Designing a helical minibinder against a DUF177 domain from Helicobacter

The target is a DUF177 domain-containing protein from Helicobacter, and the sequence used here may be one domain of it. The chosen site sets a mixed chemical problem. Its strands offer a small apolar patch of valine, leucine and alanine, but acidic side chains surround that patch, and a loop rich in proline and lysine runs along one edge. A binder has to cover the greasy part without stranding the charges, and it has to meet acids and lysines in different places. Every structure and every binding outcome below is the output of a structure prediction model, not a laboratory measurement.

Target sequence: MRLEMKKIGTHAKPFTCHLDRMELEGQVSRVGSKLYLVEGRLHGVLSVPCALSGTIFDKPISQDLRLLVFDGIYKPTKAQEPIYLENGLCMETMDVVESLDGCIDLEALLDSEVQSIQADYHYLPNS

The starting binder is an 87-residue helical minibinder that meets the target through helices 1, 2 and 4.

Starting binder sequence: DELLRLRFKRNLSMFRRAAYALGDSEGLREVYRLRRRFRDNPDDPDARREIARELEELRERARRRYGEESTAAIQLEWALEMIEELL

Predicted complex (target, then binder):
């Protein structure tokens, strides 16, 4: 699922995106001249290895996702030049990713977050 | 203090930015493992040196696979520069 940034205004646009047994459900809105806020709930089930035993188990996942997508190359050439969103939030409190094709690729965001969870430690609950 | 906390969050965000630019599942997971190591060992110079070495290897792989001026190579370069400033 890909959303064209030029069709996203300050009024939030709802979305639902699936990847395997994971779902990202949320909304996207424009919050600056080149900035788009993605807010959602990531939920589903992942097969992950136990960090102690290596045993693969199914783990239920439920967490919030909140990040910014910048339309173009975002160079932090001045270390802390603040960018404020139209709603007054400071950009420095949020993660930023880039888009170079004028679209928000929600499937790529979902895959990236799944890999982030996979890269963390997981433990079987009955150890 | 608040400035140190914001700076740390910004440094952590460099890993997500680089991972996203790579786009492939193996590369994403490799970068996110480095973020985990940085998060868990924020003031450990040995961890910083290992992270820098692995980022350099990922950057070279991205340069070969996607080109020296690719978004992936540039974002990995910026993450590497951030870590090297902390050494």
């Amino acid at each position: 699922m890909r959303l064209e940034m030029k069709k996203i205004g300050t009024h939030a646009k709802p979305f639902t995106c699936h990847l395997d047994r994971m779902e990202l459900e949320g909304q996207v809105s424009r919050v600056g001249s080149k900035l788009y806020l993605v807010e959602g709930r990531l939920h589903g089930v992942l097969s992950v290895p136990c960090a102690l035993s290596g045993t693969i188990f199914d783990k239920p996942i439920s967490q919030d996702l909140r990040l910014l997508v910048f339309d173009g190359i975002y160079k932090p050439t001045k270390a802390q030049e603040p960018i404020y969103l139209e709603n007054g939030l400071c950009m420095e409190t949020m993660d930023v990713v880039e888009s170079l094709d004028g679209c928000i690729d929600l499937e790529a965001l979902l895959d990236s977050e799944v890999q982030s969870i996979q890269a963390d430690y997981h433990y079987l609950p009955n150890s | 203090d608040e400035l140190l906390r914001l700076r740390f969050k910004r440094n952590l965000s460099m890993f997500r930015r680089a991972a996203y630019a790579l786009g492939d599942s193996e590369g994403l997971r490799e970068v996110y493992r480095l973020r985990r190591r940085f998060r868990d060992n924020p003031d450990d110079p040995d961890a910083r040196r290992e992270i820098a070495r692995e980022l350099e290897e990922l950057r070279e792989r991205a340069r070969r696979r996607y080109g020296e001026e690719s978004t992936a190579a540039i974002q990995l370069e910026w993450a590497l520069e951030m870590i090297e400033e902390l050494l």

In the starting model, the binder's Y20 on helix 1 covers the apolar patch at the target's V97, A108 and L109. Nearby, the binder's R16 pairs with the acids D95 and E113. Helix 2 runs along the target's helical segment from S112 to Y121, and W78 on helix 4 rests on the loop at Y74, K75 and P76. Each variant below is compared with the parent sequence, meaning the best design so far.

The first variant is Y20N/Q75E. In the parent sequence, Y20 packs against the target's V97, A108 and L109, while Q75 on helix 4 hydrogen-bonds to the target's E98. The pair is predicted to be strongly deleterious, and the parent sequence stays. The model no longer places the binder with confidence, so there are no new contacts to read. Losing an aromatic ring from an apolar patch and setting an acid near E98 are both plausible causes, and the pair does not separate them.

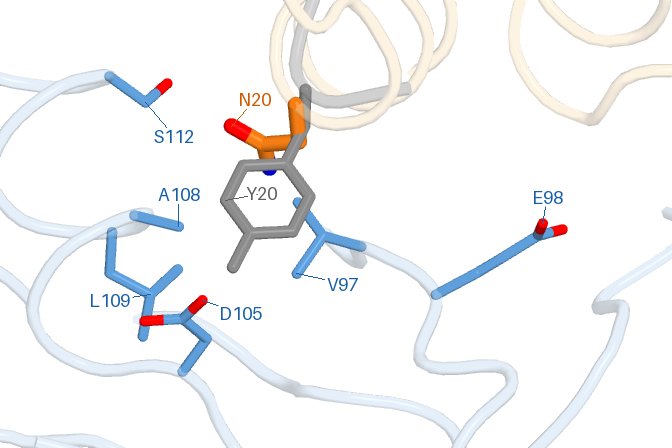
Close-up of Y20N laid onto the parent's pose, with the old side chain gray, the new one orange and target residues including V97, A108 and L109 blue. In every panel, a dashed line is a polar contact in that particular model; the description keeps to bonds found in a majority of the models.

The next variant is K9Q/E85D, on helices 1 and 4. Neither K9 nor E85 has a steady contact with the target. Predicted binding is improved, and both swaps carry forward into a new parent sequence. D85 now forms a salt bridge with the target's K78, and Q9 comes near E92. Elsewhere, the binder's L3 reaches P82 and L6 reaches C90 and E92. Opposite charges make the D85 contact sensible, but the gain belongs to the pair.

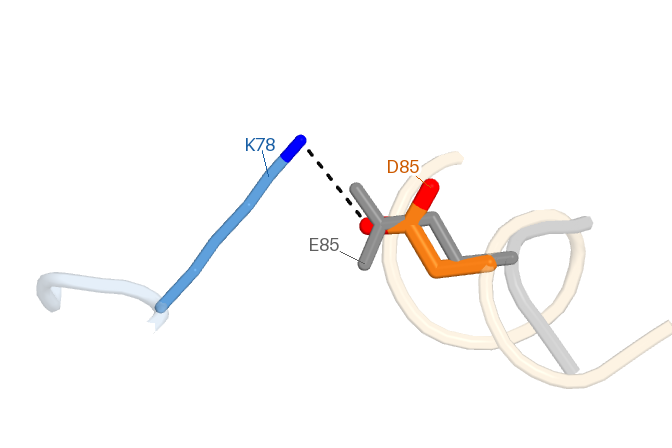
Close-up of E85D beside the target's K78.

R17D/D85Q changes a helix 1 arginine that packs on the target's Y74 and P76 and hydrogen-bonds to the backbone of Y74 and V96. It also removes the acid that pairs with K78. The variant is predicted to destabilize the complex severely, so the parent sequence is kept. No trustworthy placement emerges. An aspartate at 17 would sit close to the target's E98, where like charges probably repel, though the second swap may contribute.

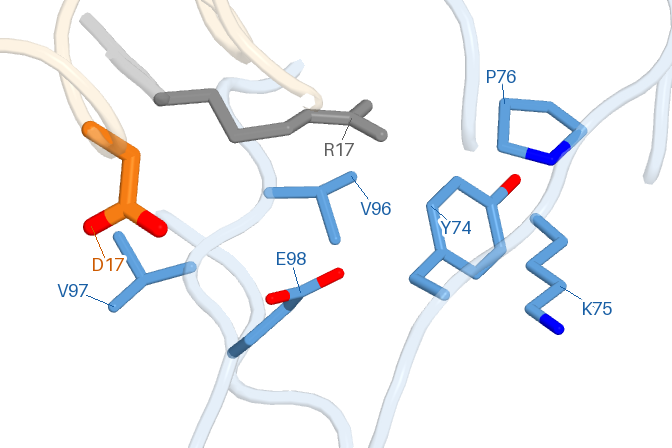
Close-up of R17D among target residues including Y74, V96 and E98.

A73V/D85E works on helix 4 alone. A73 has no steady contact with the target, and D85 holds the salt bridge with K78. The two swaps together are predicted to be neutral, and the parent sequence does not change. V73 still touches nothing on the target, and E85 loses the K78 pairing, while W78 gains a contact with I73. The likely reading is that this salt bridge, at the rim of the interface, adds little by itself.

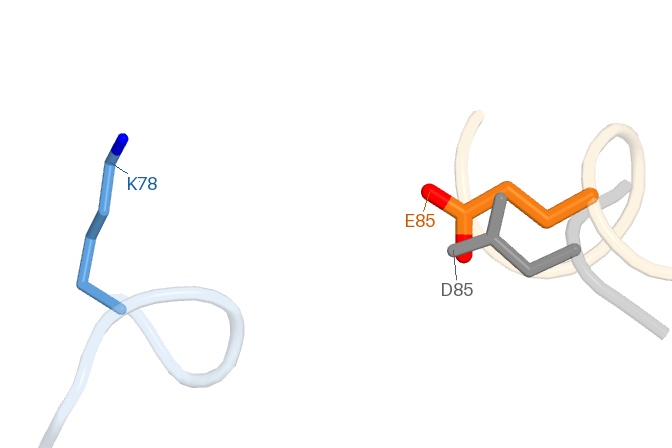
Close-up of D85E beside the target's K78.

In Y20K/S25K, two lysines enter. Y20 covers V97, A108 and L109 of the target, and S25, at the start of helix 2, lies near D111 and Q115. Predicted affinity falls sharply, and the parent sequence stands. The binder again has no reliable placement. A charged, non-aromatic side chain is a poor match for the apolar patch under position 20, which probably matters here, but S25K is not tested separately.

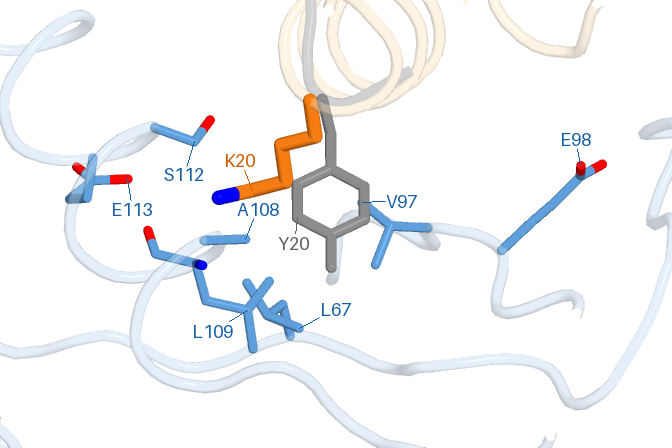
Close-up of Y20K laid onto the parent's pose, near target residues including V97, A108 and L109.

Y32W/R39K alters helix 2. Y32 hydrogen-bonds to the target's S112 and packs on Q115 and S116, and R39 forms a salt bridge with D120. The variant is predicted to be strongly harmful, and it is not carried forward. W32 keeps only S116, K39 finds no steady partner, and the whole pose shifts. Tryptophan is bulkier than tyrosine and lacks its hydroxyl, which may explain part of the loss; the share due to R39K is unknown.

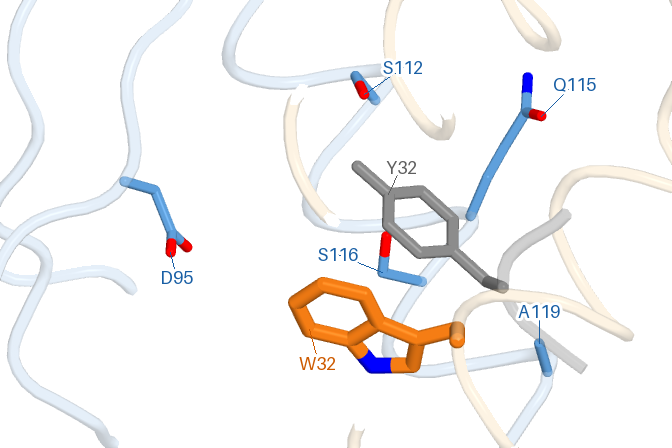
Close-up of Y32W near target residues including S112, Q115 and S116.

R16K is a single swap on helix 1. R16 packs on the target's L67 and D95 and makes salt bridges with D95 and E113. The change is predicted to be harmless but no better, so the parent sequence remains. K16 keeps both salt bridges and loses only the L67 contact, while the binder's R35 trades its hydrogen bond with S116 for a salt bridge with D95. Retaining the positive charge is the likely reason that so little changes.

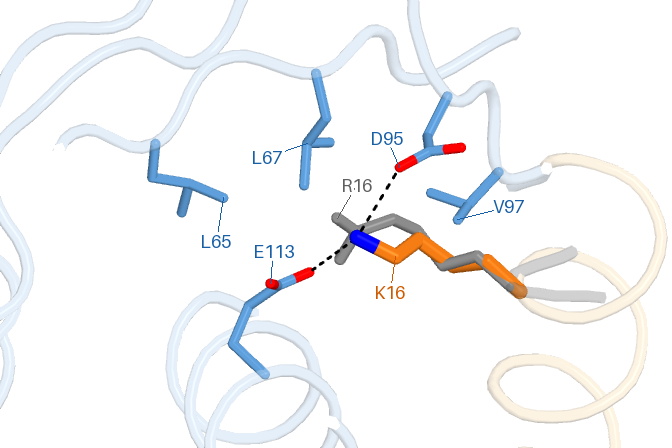
Close-up of R16K near target residues including L67, D95 and E113.

R17Y/Y20M changes two neighbors on helix 1. R17 packs on Y74 and P76 and hydrogen-bonds to the backbone of Y74 and V96, while Y20 covers V97, A108 and L109. Together the swaps are predicted to be highly deleterious, and the parent sequence is retained. The pose moves: Y17 now lies on D95, V97, L109 and S112, and M20 faces D111 and S112. Methionine is apolar, so facing a polar edge probably suits it badly, but the two swaps cannot be judged apart.

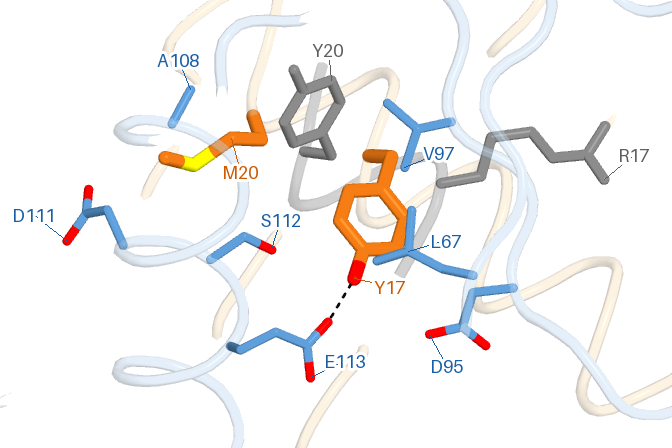
Close-up of R17Y/Y20M near target residues including D95, V97, L109 and S112.

R7Q/Q75E pairs a helix 1 swap with one on helix 4. R7 only grazes the target's Q80, and Q75 hydrogen-bonds to E98. Predicted binding is greatly reduced, leaving the parent sequence in place. The model finds no dependable pose. With so little lost at position 7, repulsion between E75 and the target's E98 is the likelier problem, though this remains an inference from a paired change.

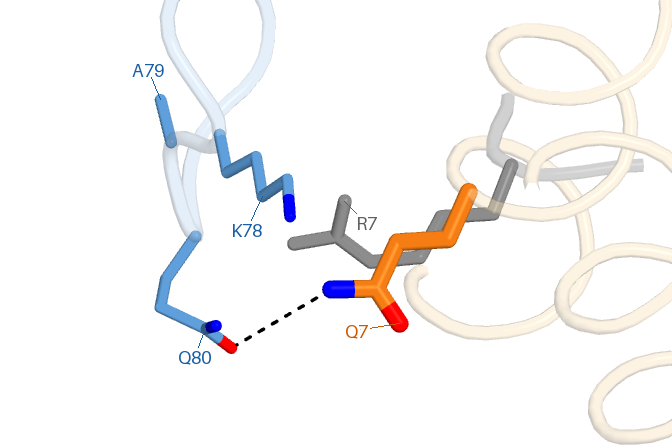
Close-up of R7Q near the target's K78, A79 and Q80.

R16Y returns to the arginine that pairs with D95 and E113 and packs on L67. This swap is predicted to be deleterious, and the parent sequence goes forward without it. Y16 settles on S112 instead, with a hydrogen bond to its backbone. The pose shifts, and the binder's S13 and L6 lose contacts. Tyrosine has no positive charge to offer the two acids, which plausibly accounts for the loss.

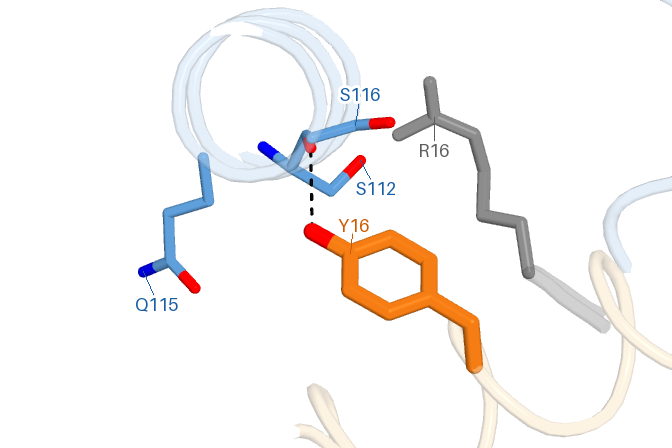
Close-up of R16Y, with the old binder laid onto the new pose, near the target's S112, Q115 and S116.

L6R changes a helix 1 leucine that packs on the target's P82, C90 and E92. The predicted effect is neutral, and the parent sequence is unchanged. R6 does little more than approach Q80, and the binder's L3 also loses P82. These edge contacts appear to be dispensable in this parent, perhaps because a long charged side chain can remain in solvent.

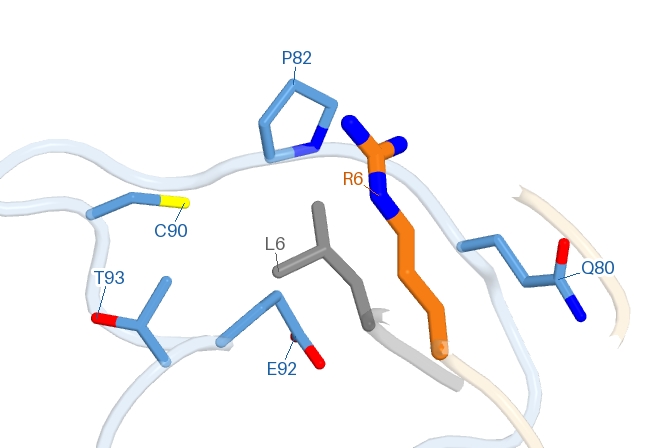
Close-up of L6R near target residues including Q80, P82, C90 and E92.

D40E lengthens an acidic side chain at the end of helix 2, where D40 lies at the margin of the target's Y121. The variant is predicted to destabilize the complex, and it is set aside. E40 stays equally peripheral, but the binder's R36 loses its hydrogen bond to Y121. The longer acid may disturb its neighbor R36, although the contacts explain the result only in part.

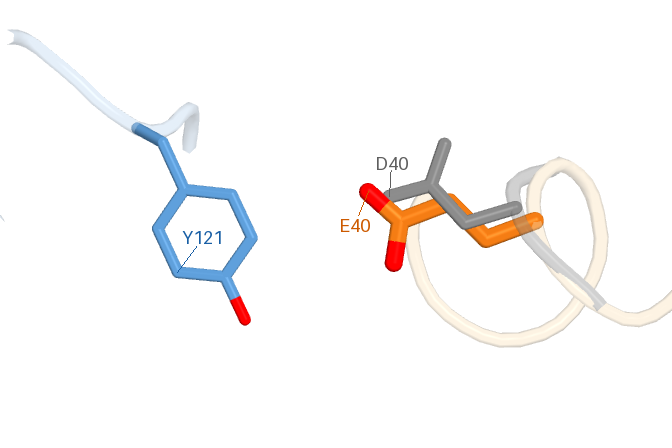
Close-up of D40E near the target's Y121.

D40L puts an apolar side chain at the same position, replacing the aspartate near Y121. Predicted affinity drops steeply, and the parent sequence holds. L40 has no steady contact with the target, and the pose shifts so that L6 and S13 lose theirs. A leucine with no apolar surface to cover gains nothing here, but the contacts alone do not explain so large an effect.

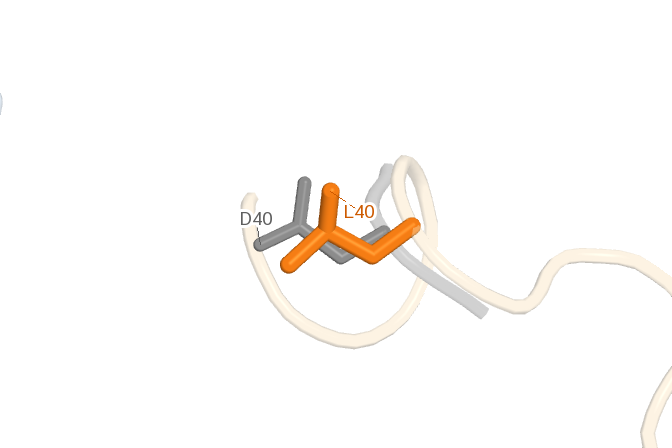
Close-up of D40L, with the old binder laid onto the new pose and no target residue close enough to be drawn.

R29M sits in the middle of helix 2. R29 hydrogen-bonds to the target's Q115 and packs on Q115 and Q118. The swap is predicted to be strongly beneficial, and it joins K9Q and E85D in a new parent sequence. M29 packs on Q118 and A119. Elsewhere, the binder's R17 reaches V96, T71 reaches L100 and Q75 packs on E98. R29 had no acidic partner, so an uncharged, flexible side chain probably suits this surface better.

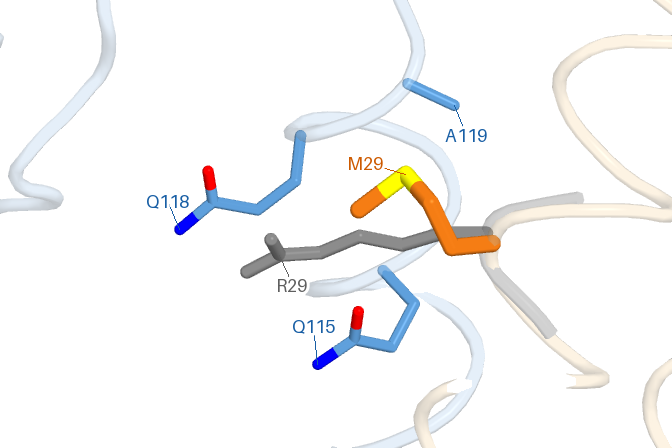
Close-up of R29M near the target's Q115, Q118 and A119.

Q75L tests the helix 4 glutamine alone. In the new parent sequence, Q75 hydrogen-bonds to E98 and to the backbone of Y74, and it packs on E98. Its replacement is predicted to be harmful, so Q75 stays. L75 still packs on E98 but makes neither hydrogen bond. Leucine has no polar group to satisfy the acid, a likely reason for the decline.

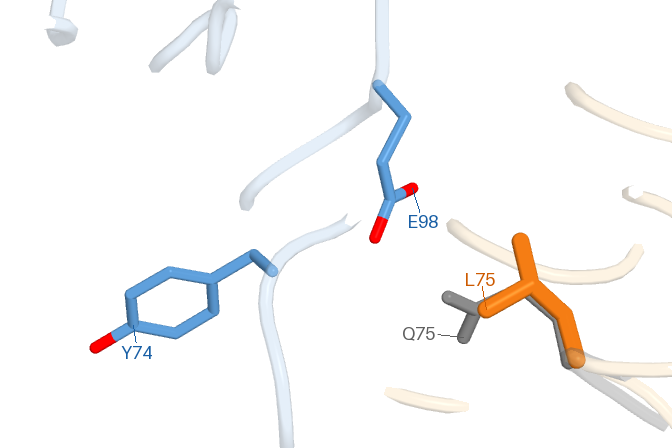
Close-up of Q75L near the target's Y74 and E98.

Q75R/M82F combines that position with M82, a helix 4 residue that has no steady contact with the target. Q75 starts with the same hydrogen bonds to E98 and the Y74 backbone. The complex is predicted to be much less stable, and neither swap is kept. Yet R75 forms a salt bridge with E98, and F82 packs on P76 and K78. These contacts look favorable, so they do not explain the loss, and the pair leaves its source open.

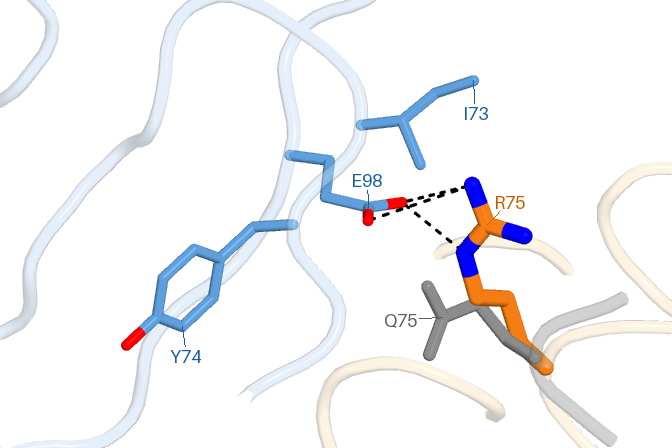
Close-up of Q75R near the target's I73, Y74 and E98.

R17I replaces the arginine that now packs on Y74, V96, V97 and E98 and hydrogen-bonds to the backbone of V96. On its own, this swap is predicted to reduce binding, and the parent sequence continues. I17 still packs on Y74, V96 and E98 but loses V97 and the hydrogen bond. Isoleucine can supply the apolar contact but not the polar one, which is probably what costs it.

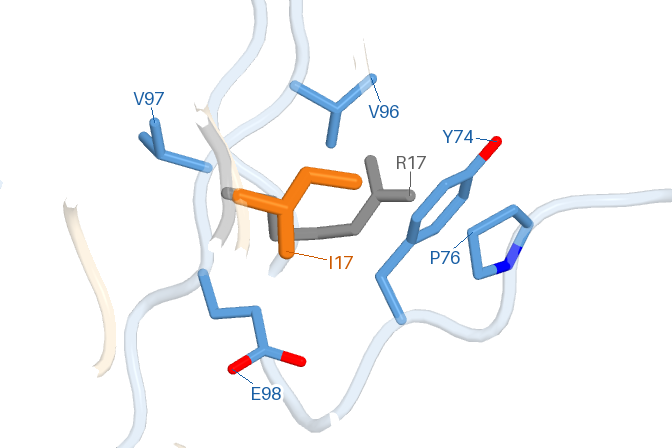
Close-up of R17I near target residues including Y74, V96, V97 and E98.

L6R/R16K joins two helix 1 swaps seen earlier as singles. L6 packs on P82 and E92; R16 packs on L67, D95 and V97 and pairs with D95 and E113. In this parent sequence, the combination is predicted to be severely deleterious and is rejected. R6 still packs on P82 and E92, and K16 keeps both salt bridges, but the binder's R10 loses its salt bridge with E92. A second positive charge near E92 may compete with R10. Each swap was neutral alone in the earlier parent, so context evidently matters.

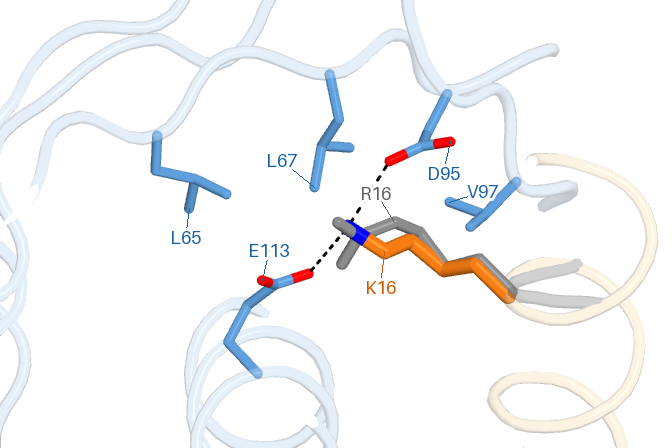
Close-up of R16K near target residues including L67, D95, V97 and E113.

M82F isolates the helix 4 swap at a residue without a steady target contact. It is predicted to be strongly detrimental by itself, and M82 is retained. F82 makes no steady contact either, while R10 loses its hydrogen bond to the T77 backbone and R16 loses L67 and V97. The rigid aromatic ring may disturb the binder's own packing, though the contacts do not show this directly. M82F alone could therefore account for the Q75R/M82F result, which leaves Q75R unjudged.

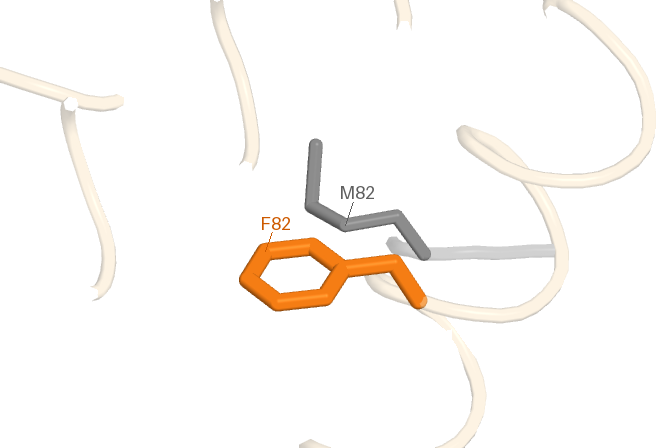
Close-up of M82F, with the old binder laid onto the new pose and no target residue close enough to be drawn.

The overall best design is the starting binder with K9Q, E85D and R29M, and its predicted binding is far better than the start.

Final binder sequence: DELLRLRFQRNLSMFRRAAYALGDSEGLMEVYRLRRRFRDNPDDPDARREIARELEELRERARRRYGEESTAAIQLEWALEMIEDLL

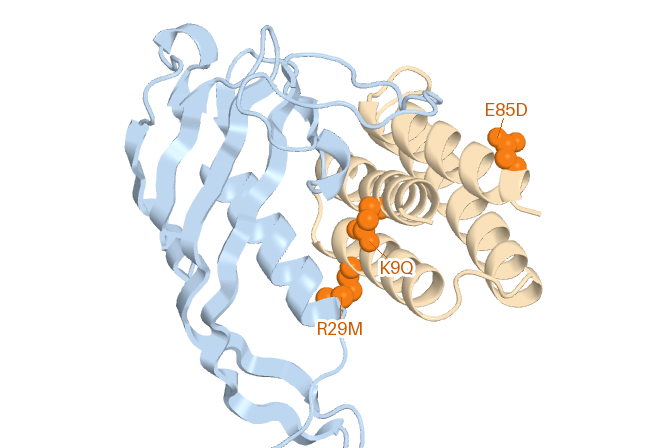
The whole final complex, with the target pale blue, the binder pale orange and the side chains that differ from the start shown as orange spheres.

The predictions favor a binder that matches this target zone by zone. Over the apolar patch at V97, A108 and L109, they favor the aromatic Y20: asparagine, lysine and methionine all fare badly there, though always alongside another swap. Beside D95 and E113, position 16 wants a positive charge. Lysine can replace arginine in one context, but tyrosine cannot. Position 17 favors an arginine that both packs on the strand and hydrogen-bonds to its backbone; isoleucine alone is worse, and aspartate and tyrosine fail in pairs.

Next to E98, position 75 favors a neutral, polar glutamine. Leucine is worse, glutamate accompanies two large losses, and arginine remains untested alone. On helix 2, position 29 favors an uncharged, flexible methionine against Q118 and A119. Y32 and R39 look worth keeping for S112 and D120, but they were only changed together. The D85 salt bridge with K78 seems optional, and the benefit of K9Q was never isolated.

The predictions advise against adding acids near E98, putting charge or small polar groups on the apolar patch, and assuming that swaps harmless alone will combine safely. They also advise care away from the main contacts: D40 and M82 touch the target little or not at all, yet every swap tried at either position is predicted to hurt.